# Side-chain preferences of a nanobody directed at an NlpE C-terminal OB domain-containing protein

The nanobody covered a patch of β-strands and adjoining loops on an NlpE C-terminal OB domain-containing protein from Flavobacteriaceae. This surface combined aromatic and aliphatic side chains with accessible backbone groups and several acidic loop residues. All structures and effects on binding described here came from computation rather than experiment.

Target sequence: MKKLITLLLLIAFVSCKTDQGEPLTGDFVYYADAAVFQVGNDIHGVILNDKVEDIAKQAKAFQKEPTDMVKIEVLGELIPKAEQEEGWPYKLKINKVISVSALESNRNDVIKLGK

Starting nanobody sequence: QLQLQESGPGLVKPSETLSLTCTVSGGSSDISLADWSWIRQPPGKGLEWIGHIYLGRLTNYNPSLKNRVTISVDTSKNQFSLKLSSVTAADTAVYYCARDRNYRGGSDSRGQGTLVTVSS

Co-folded model of the target and the binder:
């Protein structure tokens, strides 16, 4: 009994990794050297790195137009901009890509360019 | 060889709306496929970012301007515009439009600027 409880605690500790950031799910687009990540009405900038490039490659399978958003699940960190810095209120640093998939097409907050 | 040119009235009365247009031409200039911003410099002060519009539809504004700002596009004219409502003397500045590269560090492609004076 005590060894089983100890094992369960060790499993819980392994699943909490602060170095990879928090799980985040939202809508994503990368185009023309810029990327954004949207959760509801909140739009965040995305720091460009190799994870963003990998997402953009996977996103092509779900995009009809190159500016269509895709749904992503990532581990990352929301970094607030400096007080006088230009741009989105937060920047998302993506540390790990969990999934890339098509948007849920029945949401009113799905936006396609050209409409 | 991207070119940006600001246009609009140079004098605006207090409490009215400041309205500027940026006409984009040359290069990779499709207004709906990039990130475009408005910046201003009040006399004797540093640059102040006003806001931007990405992909013709995703907007973000400087919170200090308290929702007085609207940035929009007109794809048929390849223009983007700034409206700043309820202006005061504090809104007197040189206004610039720019192509934003999603980096801090200014305007690799920026207009010449236009002075707007808010005065009775």
């Amino acid at each position: 009994m005590k060894k089983l409880i100890t094992l369960l605690l060790l499993i819980a500790f392994v699943s909490c990794k602060t170095d990879q950031g928090e799980p985040l799910t939202g809508d994503f687009v990368y185009y023309a050297d810029a990327a954004v990540f949207q959760v509801g009405n909140d739009i965040h900038g995305v720091i460009l790195n190799d994870k963003v490039e990998d997402i953009a490659k996977q996103a092509k399978a779900f995009q009809k137009e190159p500016t269509d958003m895709v749904k992503i699940e990532v581990l990352g960190e929301l970094i607030p901009k400096a007080e006088q810095e230009e741009g989105w209120p937060y920047k998302l640093k993506i540390n790990k890509v969990i999934s890339v998939s098509a948007l849920e097409s029945n949401r009113n907050d799905v936006i396609k360019l050209g409409k | 060889q991207l070119q940006l040119q600001e246009s609009g009235p140079g004098l605006v009365k207090p409490s009215e709306t400041l309205s500027l247009t940026c006409t984009v031409s040359g290069g990779s200039s499709d207004i709906s496929l990039a990130d475009w911003s408005w910046i201003r410099q009040p006399p004797g002060k540093g640059l102040e970012w006003i806001g931007h519009i990405y992909l013709g539809r995703l907007t973000n504004y400087n919170p200090s301007l308290k929702n007085r700002v609207t940035i929009s596009v007109d794809t048929s004219k390849n223009q983007f515009s700034l409206k700043l409502s309820s202006v005061t003397a504090a809104d007197t500045a040189v206004y610039y439009c720019a192509r934003d590269r999603n980096y801090r560090g200014g305007s690799d492609s920026r207009g010449q600027g236009t002075l707007v004076t808010v005065s009775s």

Residues were numbered sequentially along each chain, not by an antibody scheme. In the starting model, the binder's second complementarity-determining region (CDR2) supplied most of the contacts, with additions from CDR1, CDR3 and the framework. Each mutant was built on the best design so far and compared with it.

(1) Y54F removed the hydroxyl of CDR2 Tyr54, a residue that hydrogen-bonded to the backbone of target Tyr31 and Ala34 and lay against target Ala34, Val36 and Trp88. The edit was predicted to be neutral and was not kept. Phe54 retained only the packing with target Ala34 and Val36, suggesting that the ring mattered more than the hydrogen bonds.

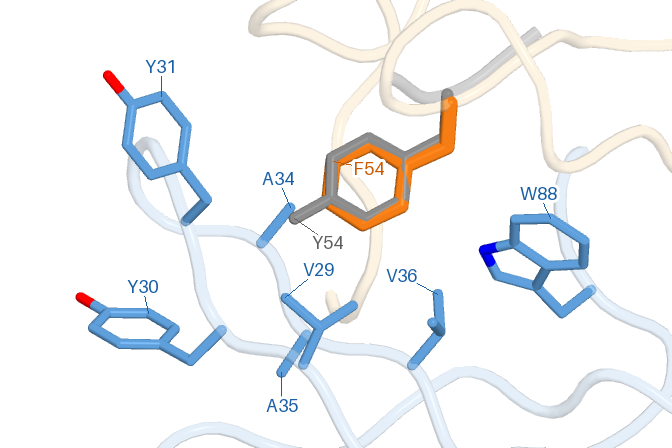
Y54F, with the old side chain in gray, the new one in orange, and target residues including Tyr31, Ala34, Val36 and Trp88 in blue. In every panel, a dashed line is a polar contact in that particular model; the discussion ignores those that don't recur across predictions.

(2) L33M/R104Y changed CDR1 Leu33, which rested on target Tyr31, and CDR3 Arg104, which grazed target Glu85. The mutant ranked about level with the starting design, which was retained. Met33 reached target Thr67 as well as Tyr31, to no apparent advantage, while Tyr104 made no persistent contact.

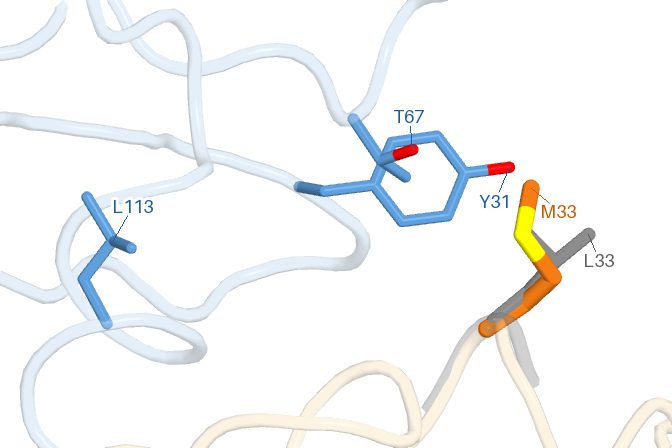
L33M beside target Tyr31, Thr67 and Leu113.

(3) S32L/R57W replaced CDR1 Ser32, which had no stable target contact, and CDR2 Arg57, which hydrogen-bonded to the backbone of target Thr67. The pair was computed to be strongly unfavorable and was dropped. The mutant could not be placed reliably on the target. Loss of the hydrogen bond or added bulk at either site might have been responsible.

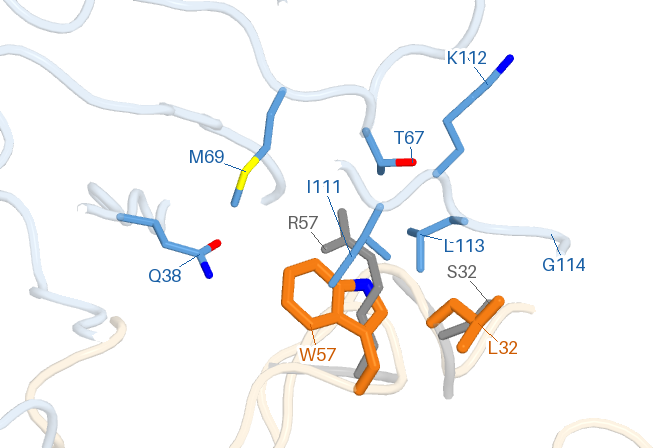
S32L/R57W overlaid on the earlier pose, near target Gln38, Thr67, Met69 and Leu113.

(4) R104F put phenylalanine in place of the binder arginine that brushed target Glu85. The predicted effect was negligible, and the edit was set aside. Phe104 found no lasting partner, although binder Tyr103 gained a contact with target Ile47. Position 104 appeared to contribute little.

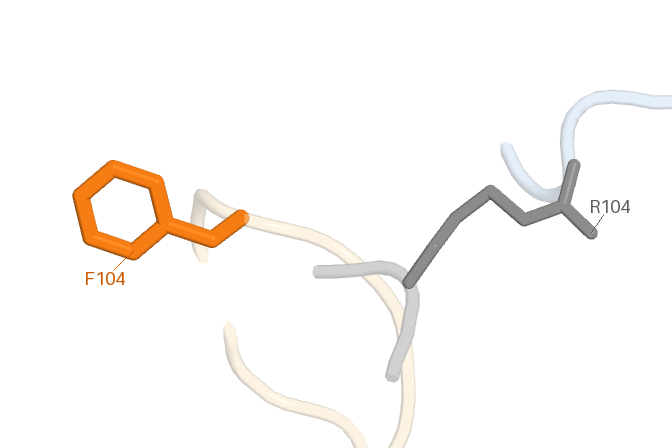
R104F, with the old binder overlaid on the new pose and no target residue close enough to be drawn.

(5) S32V introduced a branched, nonpolar side chain at binder Ser32, which did not consistently touch the target. It was predicted to impair binding severely and was discarded. No dependable binding geometry emerged, and the original contacts did not explain the loss. Since both mutants with a larger residue here fared badly, serine may have supported the shape of CDR1.

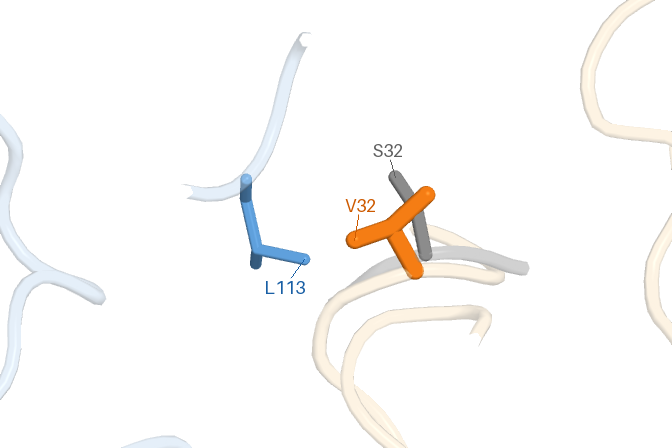
S32V superimposed on the earlier pose, with target Leu113.

(6) N60R placed a long cationic side chain at CDR2 Asn60, which hydrogen-bonded to the backbone of target Gly87 and leaned on target Trp88. The mutant ranked far lower, so asparagine stayed. Its placement was uncertain, but arginine was plausibly too long to reproduce that close approach to the loop.

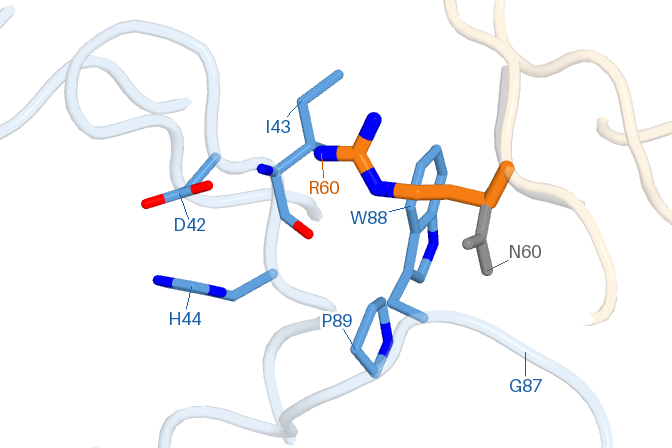
N60R overlaid on the earlier pose, near target Asp42, Gly87, Trp88 and Pro89.

(7) N60D exchanged the same asparagine, the partner of target Gly87 and Trp88, for an acid of similar size. This edit was predicted to be highly deleterious and was not adopted. No reliable complex was obtained. Size alone seemed insufficient: aspartate lacks the amide's hydrogen-bond donor and would bring negative charge toward an acidic loop.

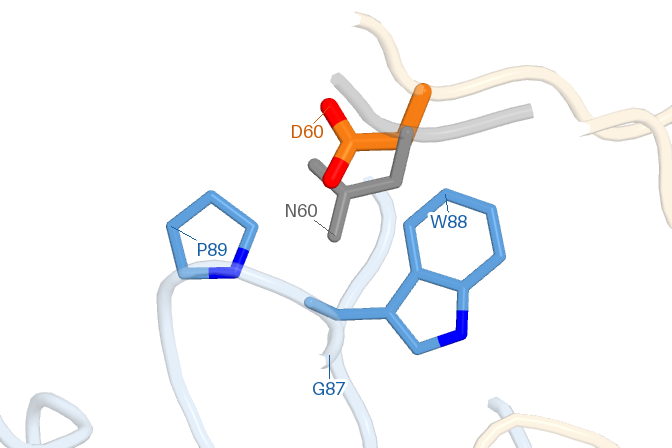
N60D beside target Gly87, Trp88 and Pro89.

(8) T59L altered CDR2 Thr59, which made only glancing contact with target Ile43 and Trp88. The predicted effect was negative, and threonine was retained. The mutant's orientation was unresolved, and such marginal contacts offered little explanation. Threonine, which favors extended backbones, may have helped to position its neighbors.

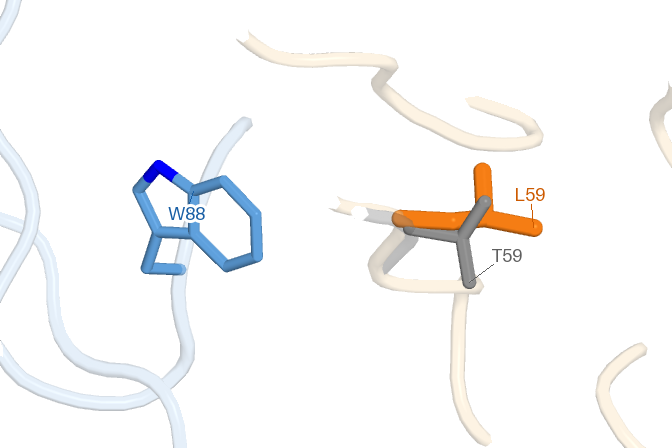
T59L superimposed on the earlier pose, with target Trp88.

(9) Y54L substituted an aliphatic side chain for binder Tyr54, which bonded to the target backbone and contacted target Ala34, Val36 and Trp88. It was computed to be very unfavorable and was rejected. The model gave no trustworthy arrangement of the two proteins. As phenylalanine had been tolerated, the missing flat ring was a likelier cause than the missing hydroxyl.

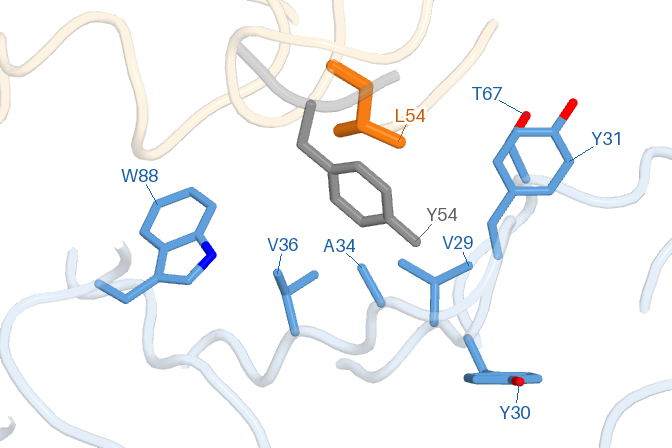
Y54L among target Tyr31, Ala34, Val36 and Trp88.

(10) L33K/A34L changed two CDR1 residues: Leu33, which lay on target Tyr31, and the binder's own Ala34, which had no regular contact. The pair was predicted to improve binding, and this mutant became the best design so far. Lys33 contacted target Tyr31 and Thr67, while Leu34 just reached target Ala32. Binder Arg101 gained a contact with target Asp33, whereas binder Tyr54 and Asn102 lost theirs with target Trp88 and Ala34, respectively. Positive charge near an acidic surface or altered loop packing could have helped, but neither edit was tested alone.

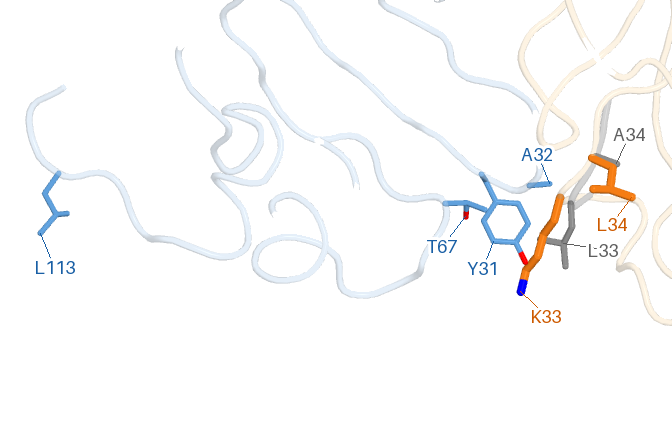
L33K/A34L with target Tyr31, Ala32, Thr67 and Leu113.

(11) Y54H installed an imidazole at binder Tyr54, which still bonded to the target backbone and covered target Ala34 and Val36. The mutant ranked much lower and was abandoned. Its contacts could not be assigned with confidence. A smaller, more polar ring was probably a poor match for this nonpolar patch.

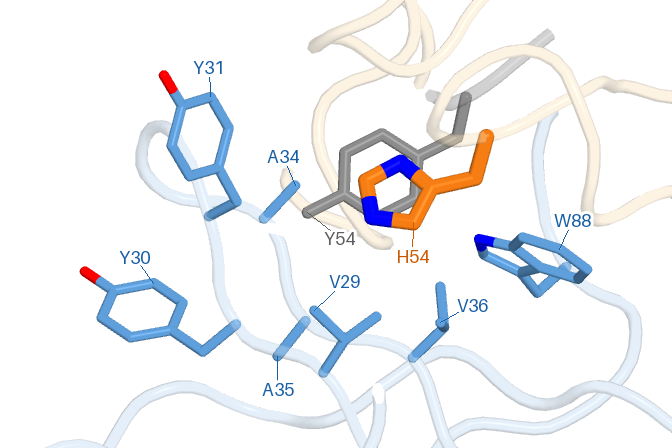
Y54H near target Tyr31, Ala34, Ala35 and Val36.

(12) L58F enlarged CDR2 Leu58, which at this stage sat against target Ile43, Met69 and Trp88. The edit was computed to be favorable and was carried forward. Phe58 preserved these contacts and added target Val36. Binder Tyr54 also reached target Ala35, although binder Arg101 no longer packed against target Asp33. The broader ring presumably filled the hydrophobic surface more completely.

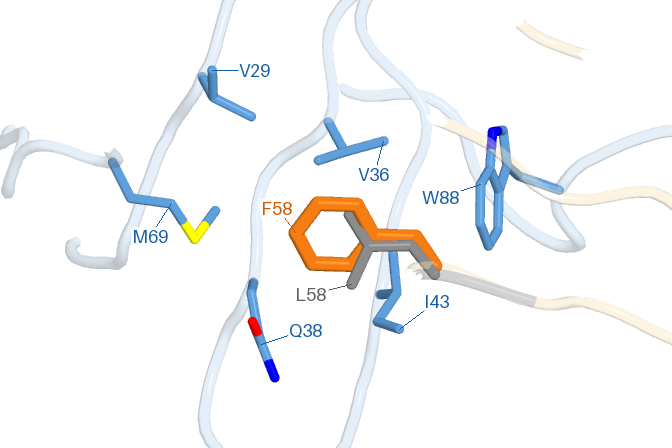
L58F among target Val36, Ile43, Met69 and Trp88.

(13) N60R was applied to the updated binder, in which Asn60 still engaged the backbone of target Gly87 and lay against Trp88. The predicted effect was again strongly negative, and the edit was not kept. Once more no convincing complex formed in the model, suggesting that the preference for asparagine had survived the changes elsewhere.

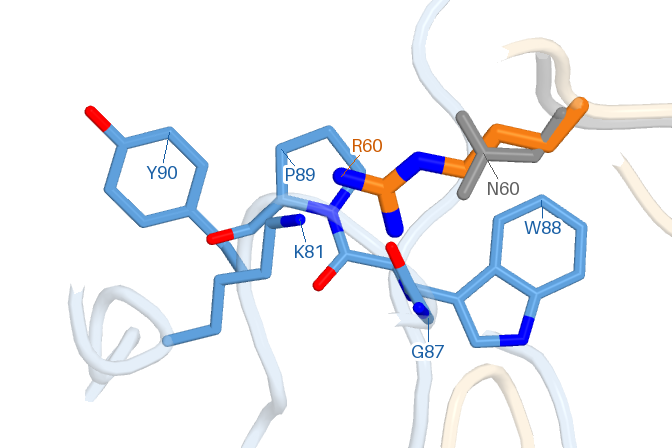
N60R overlaid on the earlier pose, near target Lys81, Gly87, Trp88 and Tyr90.

(14) Y54W introduced an indole at binder Tyr54, then hydrogen-bonded to the backbone of target Tyr31 and Ala34 and in contact with Ala34, Ala35 and Val36. It was predicted to impair binding greatly, so tyrosine remained. Trp54 kept the packing and added target Val29 and Tyr31, and binder Phe58 also reached Val29. However, the hydrogen bonds disappeared, as did a salt bridge between binder Arg99 and target Asp33. Because Y54F had shed those hydrogen bonds without penalty, disruption by an oversized ring was the more plausible explanation.

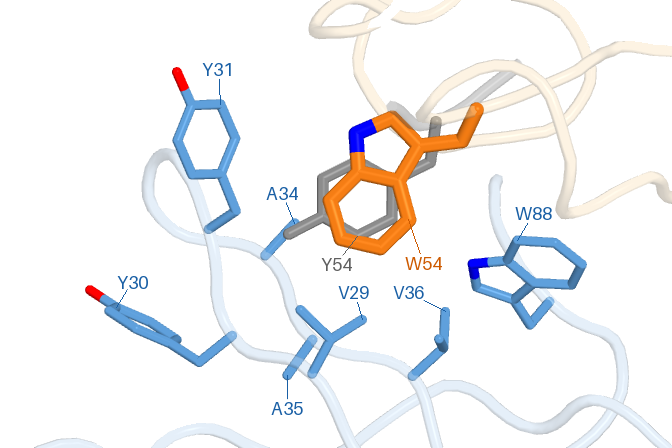
Y54W with target Val29, Tyr31, Ala34, Ala35 and Val36.

(15) D100S removed the charge of CDR3 Asp100, which lay close to the similarly charged target Glu86. The edit was predicted to be beneficial and joined the best design so far. Ser100 had no sustained target contact, so the gain most likely reflected relief of electrostatic repulsion.

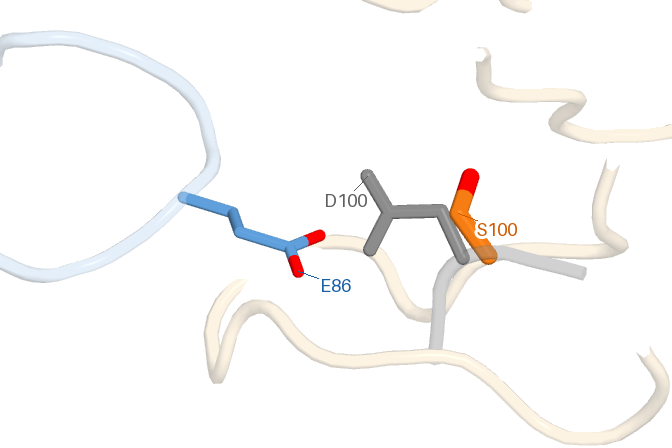
D100S and target Glu86.

(16) N60E/Y103W changed binder Asn60, the partner of target Gly87 and Trp88, together with CDR3 Tyr103, which rested on target Leu48. The mutant ranked lower and was not retained. Glu60 touched target Trp88 and Pro89 but lacked the bond to Gly87. Trp103 stayed on Leu48 and hydrogen-bonded to the backbone of target Asp33, and binder Ser107 gained a hydrogen bond to target Glu86. Earlier results at position 60 made glutamate the likelier liability, although the two effects were not separated.

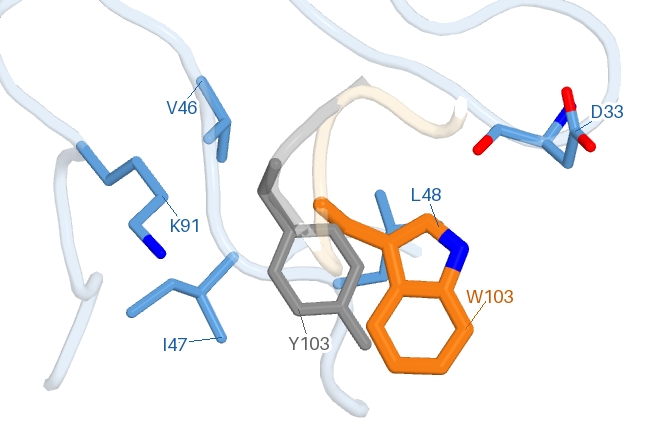
Y103W near target Asp33, Val46, Ile47, Leu48 and Lys91.

The best design overall carried L33K/A34L/L58F/D100S. It ranked far higher than the starting nanobody, and its interface was predicted with confidence.

Final nanobody sequence: QLQLQESGPGLVKPSETLSLTCTVSGGSSDISKLDWSWIRQPPGKGLEWIGHIYLGRFTNYNPSLKNRVTISVDTSKNQFSLKLSSVTAADTAVYYCARSRNYRGGSDSRGQGTLVTVSS

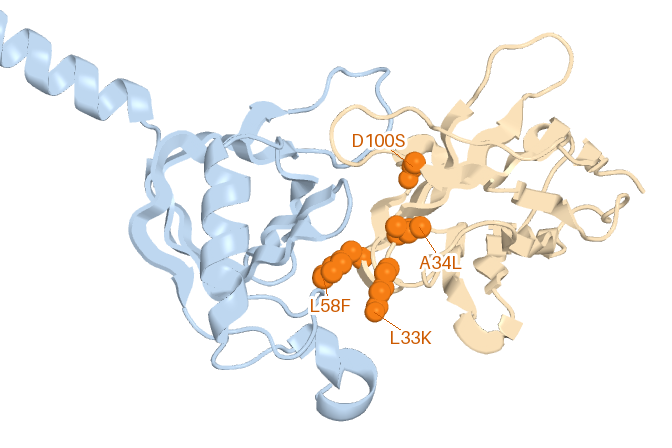
The final complex, with the target in pale blue, the binder in pale orange, and side chains that differ from the start as orange spheres.

The predictions favored an interface centered on CDR2. Binder position 54 called for a single six-membered aromatic ring, tyrosine or phenylalanine, over target Ala34 and Val36. Position 58 preferred phenylalanine to leucine against target Val36, Ile43, Met69 and Trp88, and position 60 favored asparagine at the backbone of target Gly87. Around these, binder Leu55 covered target Val29, Tyr31 and Thr67, binder Arg57 bonded to the Thr67 backbone, and binder Trp49 and His52 met the loop from Glu86 to Trp88.

Outside CDR2, the predictions favored binder Lys33 and Leu34 as a pair, and an uncharged serine at position 100. Binder Arg99 and Arg101 complemented target Asp33 with salt bridges in the final model. The results argued against an acid near target Glu86 and, on the binder, against leucine, histidine or tryptophan at 54, charged residues at 60, larger nonpolar residues at 32, and leucine at 59.